Fitting a nanobody to MntR

A tryptophan sits on a helix of the bacterial transcriptional regulator MntR, with a phenylalanine, a glycine, an alanine and a leucine close by. This largely nonpolar patch, together with a second helix and the tail that follows it, is the site for our nanobody. All the structures and outcomes here are computed predictions, and none has been measured in a lab.

The target: MQMNESAENYLETILILSKRLPVVRSVDIAAEMNFKKSSISVAMKHLRENGYIKVSEAGFITLTKRGLSIAEMIYERHTFLTGWLTALGVDHETAAKDACRMEHVISPDSFAAIKHFVTKSGPEH

The starting nanobody: QLQLVESGGGLVQAGGSMRLSCAASRNDLSYLVGWHRQAPGKQRELVAKILGSWTDYADSVKGRFTISRDNTKNTVYLQMNSLKVEDTAVYYCAAENFVTGRGYWGQGTQVTVSS

A model of the two together, with the target as the first chain:
């Protein structure tokens, strides 16, 4: 089953919000992404039906094991690529925007290779 | 010029907690910062590393140790929980500017975990 970039962005956003908020609701996601509530409602239904999130009776959104795995993968790519591009001298705003585009299209093998090359062991002795 | 000063080491009982600090003379996101440790008679090993908001850990410490950064204090921390005797080592903070290839080490701080 294919996951599109929009779905991956939602899962990542839910993860990020869960680090800041005691509970995550659709209004929190809408505010974070600056999207209309109707768009969020459609996206949440899709994610729930495909087993990536659960929504409680109170409207609290949590990631399933499957959703968390994807969210953590995208979050790592985003934070690493942003940090790397910034360290290379790219303006932080630009680095974050470019990382956001790159994180969804790069293959797992390519990301692992870049990460390994960039983060080899620290200075010897 | 980047200078690194570790602090927070000492003696702690197994199962206890301790937080190490690595104070840097510059607040610069261009450095990959890591904690390393060297136990008696063993080679130095990577424990954790941080780049911007990205973190990674050695398998032996996952779930027990947390690396973090406070940019307002130019400091990187290593929070160590559920300490084991085998965590006994000298802990070193290291920074690497992978653009210039320059690396820096702190002086090290002793952590001793007693049973």
């Amino acid at each position: 089953m294919q996951m599109n970039e929009s779905a991956e962005n939602y899962l990542e956003t839910i993860l990020i919000l869960s680090k800041r908020l005691p509970v995550v609701r659709s209004v929190d996601i809408a505010a974070e992404m600056n999207f209309k509530k109707s768009s969020i409602s459609v996206a949440m239904k899709h994610l729930r039906e495909n087993g990536y999130i659960k929504v409680s009776e109170a409207g609290f959104i949590t990631l399933t094991k499957r959703g968390l795995s994807i969210a953590e993968m995208i979050y790592e790519r985003h934070t690493f690529l942003t940090g790397w591009l910034t360290a290379l001298g790219v303006d932080h705003e630009t680095a974050a925007k470019d990382a956001c585009r790159m994180e969804h299209v790069i293959s797992p093998d390519s990301f692992a290779a870049i990460k390994h090359f960039v983060t080899k062991s620290g200075p010897e002795h | 010029q980047l200078q690194l000063v570790e602090s927070g080491g000492g003696l702690v009982q197994a199962g206890g907690s301790m937080r190490l600090s690595c104070a840097a003379s510059r607040n610069d996101l261009s450095y990959l910062v890591g904690w390393h440790r060297q136990a008696p008679g063993k080679q130095r090993e990577l424990v954790a590393k941080i780049l911007g908001s990205w973190t990674d850990y050695a398998d032996s410490v996952k779930g027990r140790f947390t690396i973090s950064r406070d940019n307002t204090k130019n400091t990187v921390y290593l929070q160590m929980n559920s300490l084991k005797v085998e965590d006994t080592a000298v802990y070193y903070c290291a920074a690497e500017n992978f653009v210039t290839g320059r690396g820096y080490w702190g002086q090290g701080t002793q952590v001793t975990v007693s049973s």

Residues are numbered sequentially along each chain, without an antibody numbering scheme. Each trial is made from, and compared with, the best design so far.

Q: The binder's L32, in CDR1, rests against target T119, while its E96, in CDR3, grazes target K120, S121 and G122. Does predicted binding survive L32Q/E96D intact?

A: No, it weakens sharply, and the variant has no reliable bound position. Making the leucine polar may spoil its packing, but the shorter acid could also be responsible.

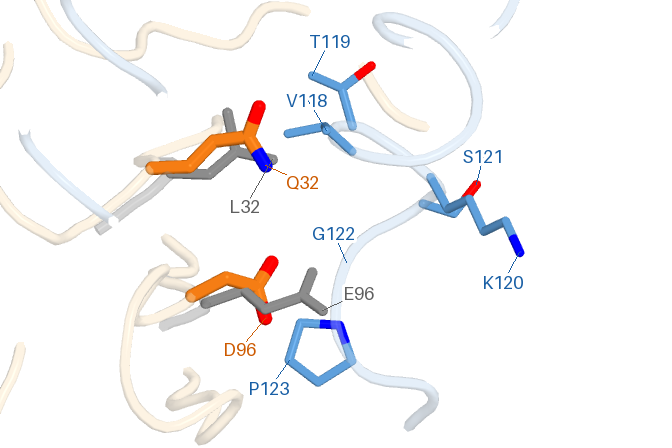
L32Q/E96D overlaid on the earlier pose near target V118 to P123, with old side chains gray, new ones orange and target residues blue. The close-ups each come from a single predicted structure, whose polar contacts are dashed; the text follows the consensus of the predictions, so the two can differ.

Q: The binder's W54, in CDR2, hydrogen bonds to target E76 and lies against E76, T79, F80, K115 and T119. Its F98, in CDR3, covers target W84, A87, L88 and V118. What is the call on W54Y/F98L: keep, cut, or indifferent?

A: Cut; predicted binding worsens, and the docking becomes uncertain. Both side chains shrink and probably cover less surface, though their effects cannot be separated.

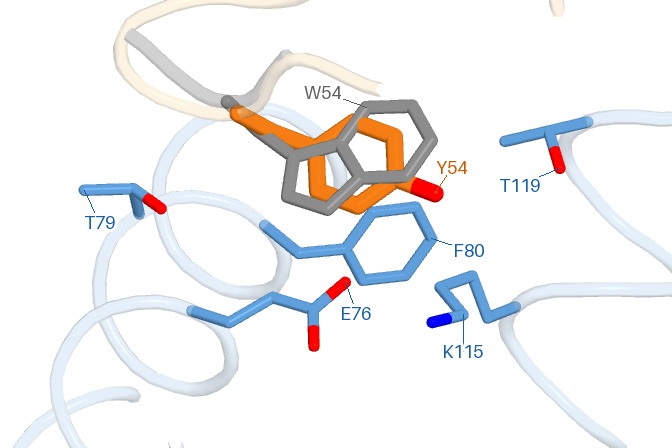
W54Y overlaid on the earlier pose, with target E76, T79, F80, K115 and T119.

Q: The binder's L51, in CDR2, nestles against target F80, G83 and W84. The claim is that L51F makes a better binder. Agree or disagree?

A: Disagree; it is predicted to bind far worse, with no dependable placement. Glycine leaves a shallow hollow between the target's aromatic residues, which may fit leucine but not a rigid ring.

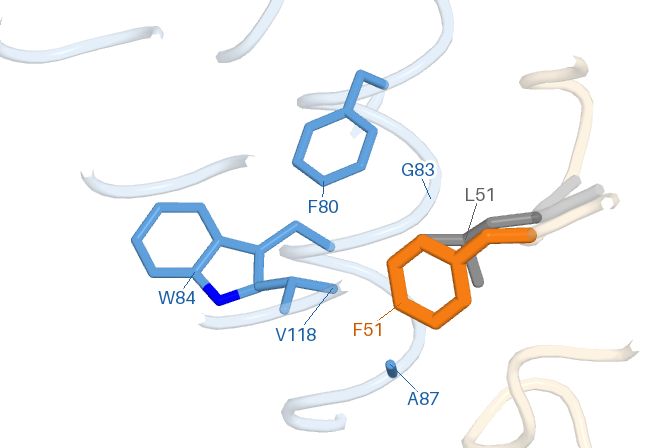
L51F beside target F80, G83, W84, A87 and V118.

Q: The binder's G103 and Y104, in CDR3, only brush target P123. Does binding hold up under G103L/Y104R?

A: No, predicted binding falls steeply, and no clear pose emerges. The loop may depend on glycine's flexibility or tyrosine's ring for its shape.

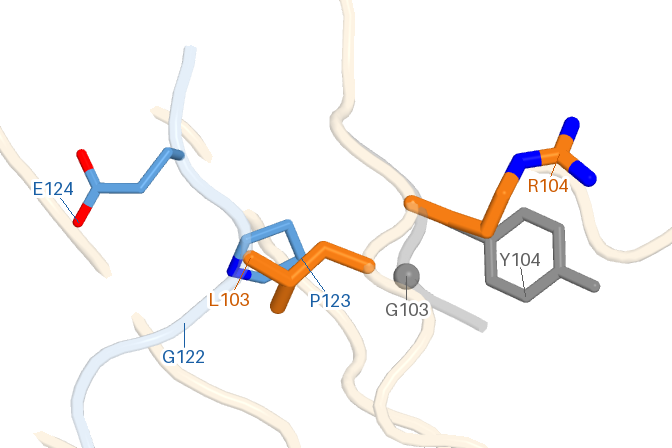
G103L/Y104R overlaid on the earlier pose near target G122, P123 and E124.

Q: The binder's S53, in CDR2, sits against target T79. Keep, cut, or indifferent on S53R?

A: Cut; modelled binding is much worse, and the complex is poorly defined. Arginine's length or positive charge may be unwelcome beside this helix.

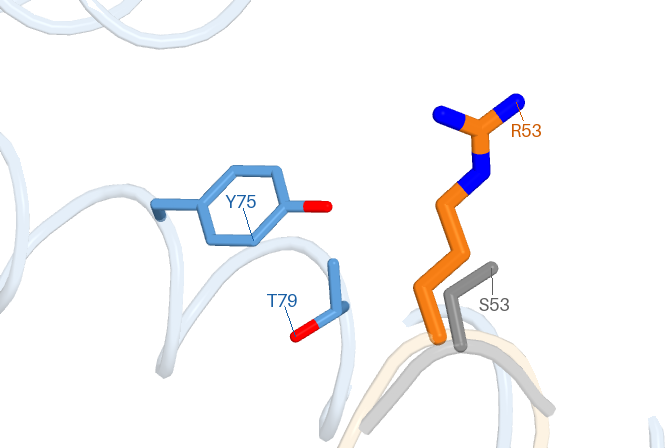
S53R overlaid on the earlier pose near target Y75 and T79.

Q: The binder's V99, in CDR3, meets target L88. Suppose V99W beats the best design so far. Agree or disagree?

A: Disagree; predicted binding is far weaker, and the nanobody cannot be placed with confidence. Tryptophan is plausibly too bulky for this small nonpolar contact.

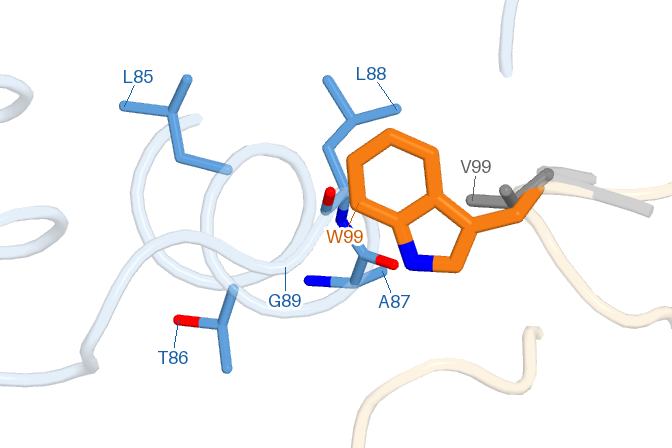
V99W overlaid on the earlier pose beside target L85 to G89.

Q: Back at the binder's S53, against target T79, does binding survive the milder change S53N?

A: No, it is predicted to weaken greatly, again without a settled pose. Asparagine is neutral and fairly small, so neither positive charge nor great length explains both results here.

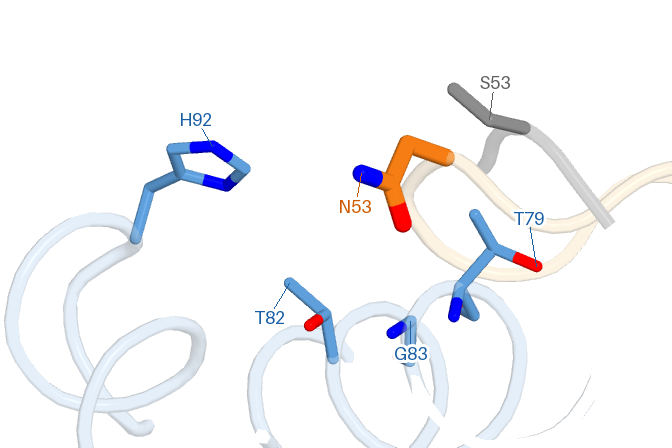
S53N with target T79, T82, G83 and H92.

Q: The binder's L29, in CDR1, has no consistent target contact, and its G103 skims target P123. What is the call on L29H/G103S?

A: Cut; computed binding drops heavily, leaving the pose in doubt. The contacts do not explain this, although a change in either loop's shape could.

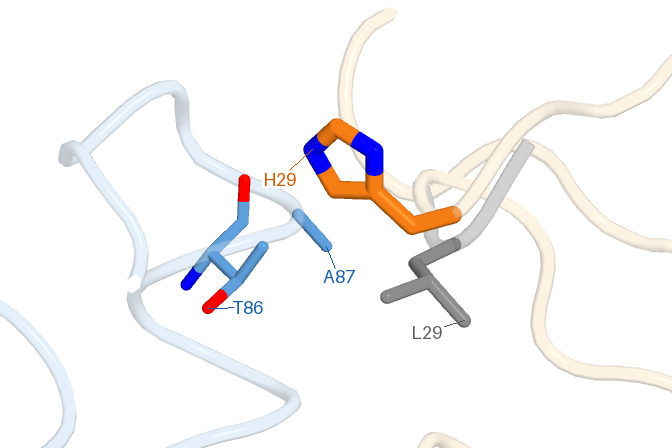
L29H overlaid on the earlier pose near target T86 and A87.

Q: The binder's E96 makes only glancing contact with target K120, S121 and G122. The claim is that E96R binds better than the starting design. Agree or disagree?

A: Agree, it is predicted to bind better, and E96R is carried forward. R96 hydrogen bonds to the backbone of target V118 and K120, although binder V99 loses its contact with target L88. The end of a helix exposes carbonyl oxygens, and arginine can donate hydrogen bonds to them where glutamate cannot, which likely explains the gain.

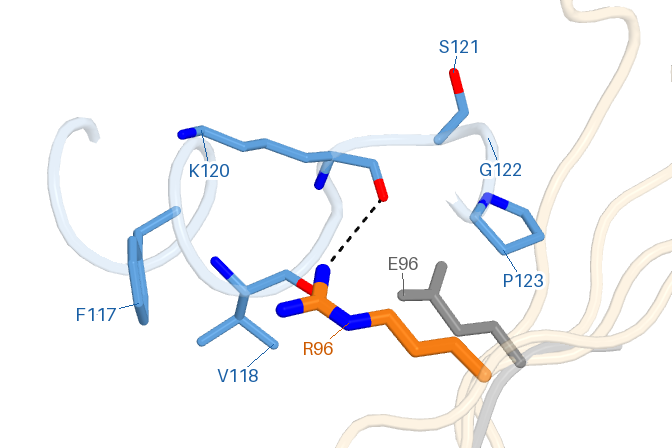
E96R with target F117, V118 and K120 to P123.

Q: The binder's F98 now lies against target A87 and V118. Does binding come through F98W intact?

A: No, predicted binding weakens. W98 keeps the contact with V118 but loses A87, suggesting that the larger ring sits less well between the helices.

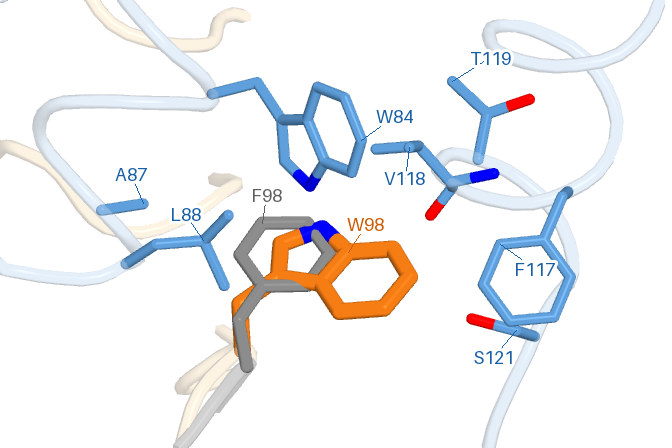
F98W among target residues including W84, A87, L88 and V118.

Q: The binder's D28, in CDR1, makes no lasting contact, while its S53 touches target T79. Keep, cut, or indifferent on D28T/S53E?

A: Keep; predicted binding improves, and both substitutions join E96R. E53 still touches T79 and T28 still has no regular partner, so the contacts offer no explanation. Moving a negative charge from CDR1 to CDR2 may help, but neither substitution can take the credit alone.

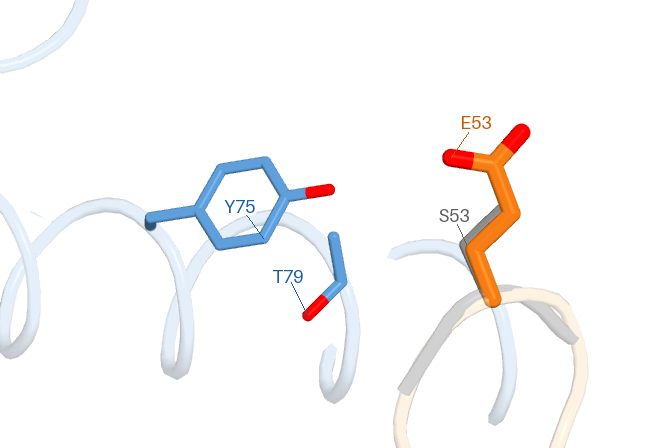
S53E beside target Y75 and T79.

Q: The binder's F98 spans target A87 and V118. Suppose F98V outdoes the best design so far. Agree or disagree?

A: Agree; modelled binding improves, and F98V stays. V98 retains only A87, but its neighbour V99 regains target L88. A compact side chain may let the loop settle more comfortably against the helix.

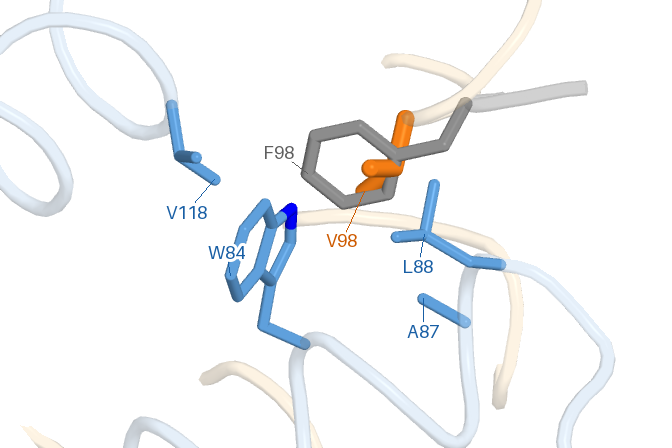
F98V with target W84, A87, L88 and V118.

Q: The binder's W54 still hydrogen bonds to target E76 and reaches across T79, F80, K115 and T119. Does binding survive W54P?

A: No, predicted binding is far weaker, with no trustworthy pose. Proline offers neither the broad ring nor its hydrogen bond donor, and it may also distort CDR2.

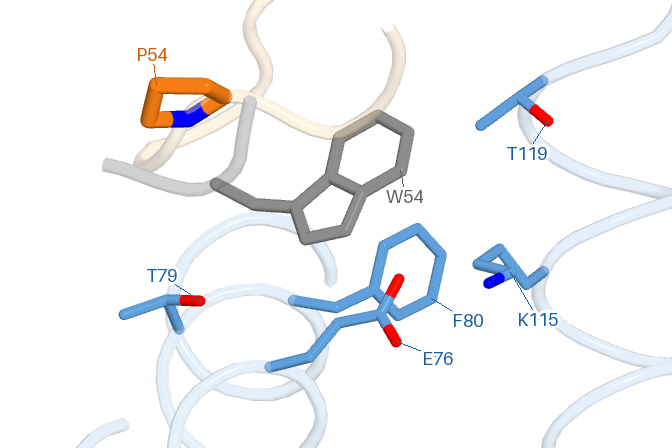
W54P overlaid on the earlier pose, with target E76, T79, F80, K115 and T119.

Q: The binder's L29 now grazes target A87, and its G52, in CDR2, just reaches target G83. Is L29W/G52N a keep, a cut, or neither?

A: A cut; computed binding is much worse. W29 remains at the fringe of A87, while N52 hydrogen bonds to the backbone of G83 and presses against target G83 and T86. Binder S30 gains a hydrogen bond to the backbone of A87, but the binder's framework residue W105 loses its own to the backbone of target P123. The added bulk may shift the nanobody, creating local contacts at the expense of the overall fit.

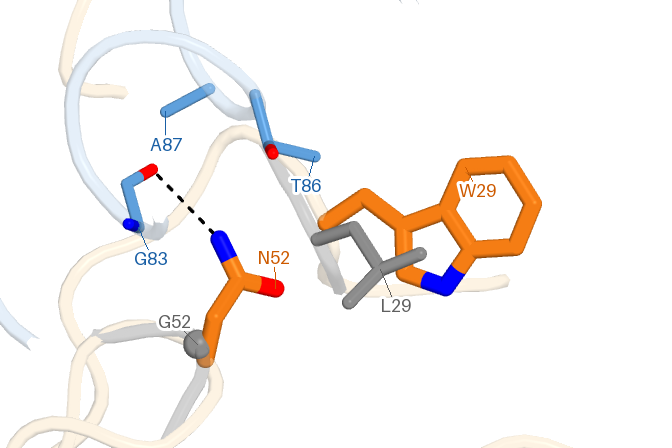
L29W/G52N beside target G83, T86 and A87.

Q: The binder's W54 bridges both target helices, from E76, T79 and F80 to K115 and T119. The claim is that W54H improves on it. Agree or disagree?

A: Disagree; it is predicted to bind far worse. H54 touches E76, T79 and F80, but loses the hydrogen bond and the reach to the second helix. Binder D56 gains a salt bridge with target K115, while W105 loses its hydrogen bond to target P123. The smaller ring appears unable to span the site.

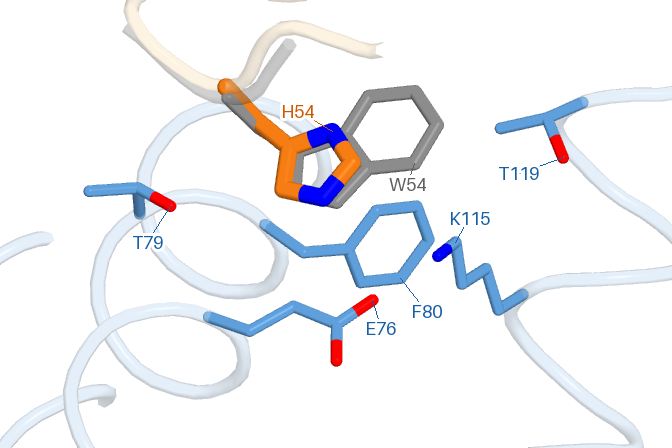
W54H with target E76, T79, F80, K115 and T119.

Q: The binder's K49, in CDR2, hydrogen bonds to the backbone of target T119 in the starting design, but by now only brushes that residue. Does binding survive K49Q?

A: Yes, predicted binding is about the same, and the best design so far keeps K49. Q49 touches T119 just as lightly, so the charge probably matters little at this stage.

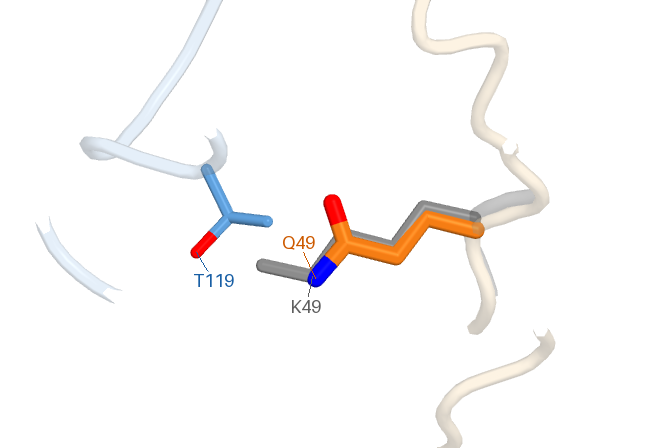
K49Q beside target T119.

Q: The binder's W54 lies across both helices and hydrogen bonds to target E76. Its R96 now bonds to the backbone of target V118 and S121 and leans on S121 and P123. Keep, cut, or indifferent on W54Y/R96L?

A: Cut; predicted binding worsens greatly. Y54 keeps most of the packing but loses T119 and the hydrogen bond to E76. L96 lies along target S121, G122 and P123 without arginine's hydrogen bonds, and the bond from W105 to P123 goes too. Packing seems a poor replacement for these polar links, though the blame cannot be divided between the substitutions.

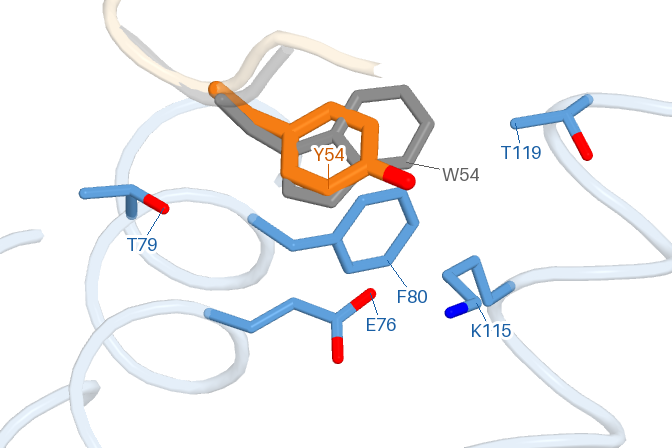
W54Y with target E76, T79, F80, K115 and T119.

The best design overall carries D28T/S53E/E96R/F98V. It is predicted to bind far better than the start, and its interface is modelled with confidence.

Its sequence: QLQLVESGGGLVQAGGSMRLSCAASRNTLSYLVGWHRQAPGKQRELVAKILGEWTDYADSVKGRFTISRDNTKNTVYLQMNSLKVEDTAVYYCAARNVVTGRGYWGQGTQVTVSS

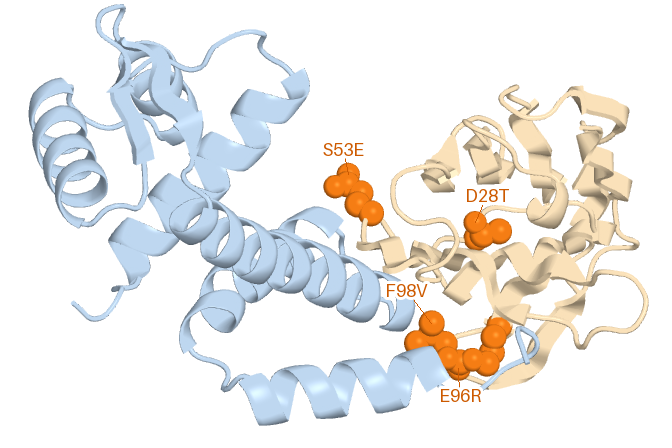
The whole final complex, with MntR pale blue, the nanobody pale orange and side chains that differ from the start as orange spheres.

So what does MntR want from a binder? On the helices, the predictions favor tryptophan at binder position 54, broad enough to reach both while hydrogen bonding to target E76, and leucine at 51 against target F80, G83 and W84. They favor compact nonpolar side chains at 98 and 99, where valines meet target A87 and L88. Binder L32 stays against target T119. Glutamate at 53 suits the spot beside target T79, at least alongside D28T, whereas arginine and asparagine fare badly in the starting design.

Where the second helix gives way to the tail, the predictions favor hydrogen bonds to the target's backbone. Arginine at binder position 96 supplies them to V118 and S121, and binder W105 does so to P123.

The changes to avoid, on these predictions, are smaller residues at binder position 54 and larger aromatic ones at 51, 98 or 99. The binder's glycines at 52 and 103 also look best left alone, although they are only ever replaced together with another residue. Above all, a new contact seems not to pay when it comes at the cost of the hydrogen bonds made by W54, R96 or W105.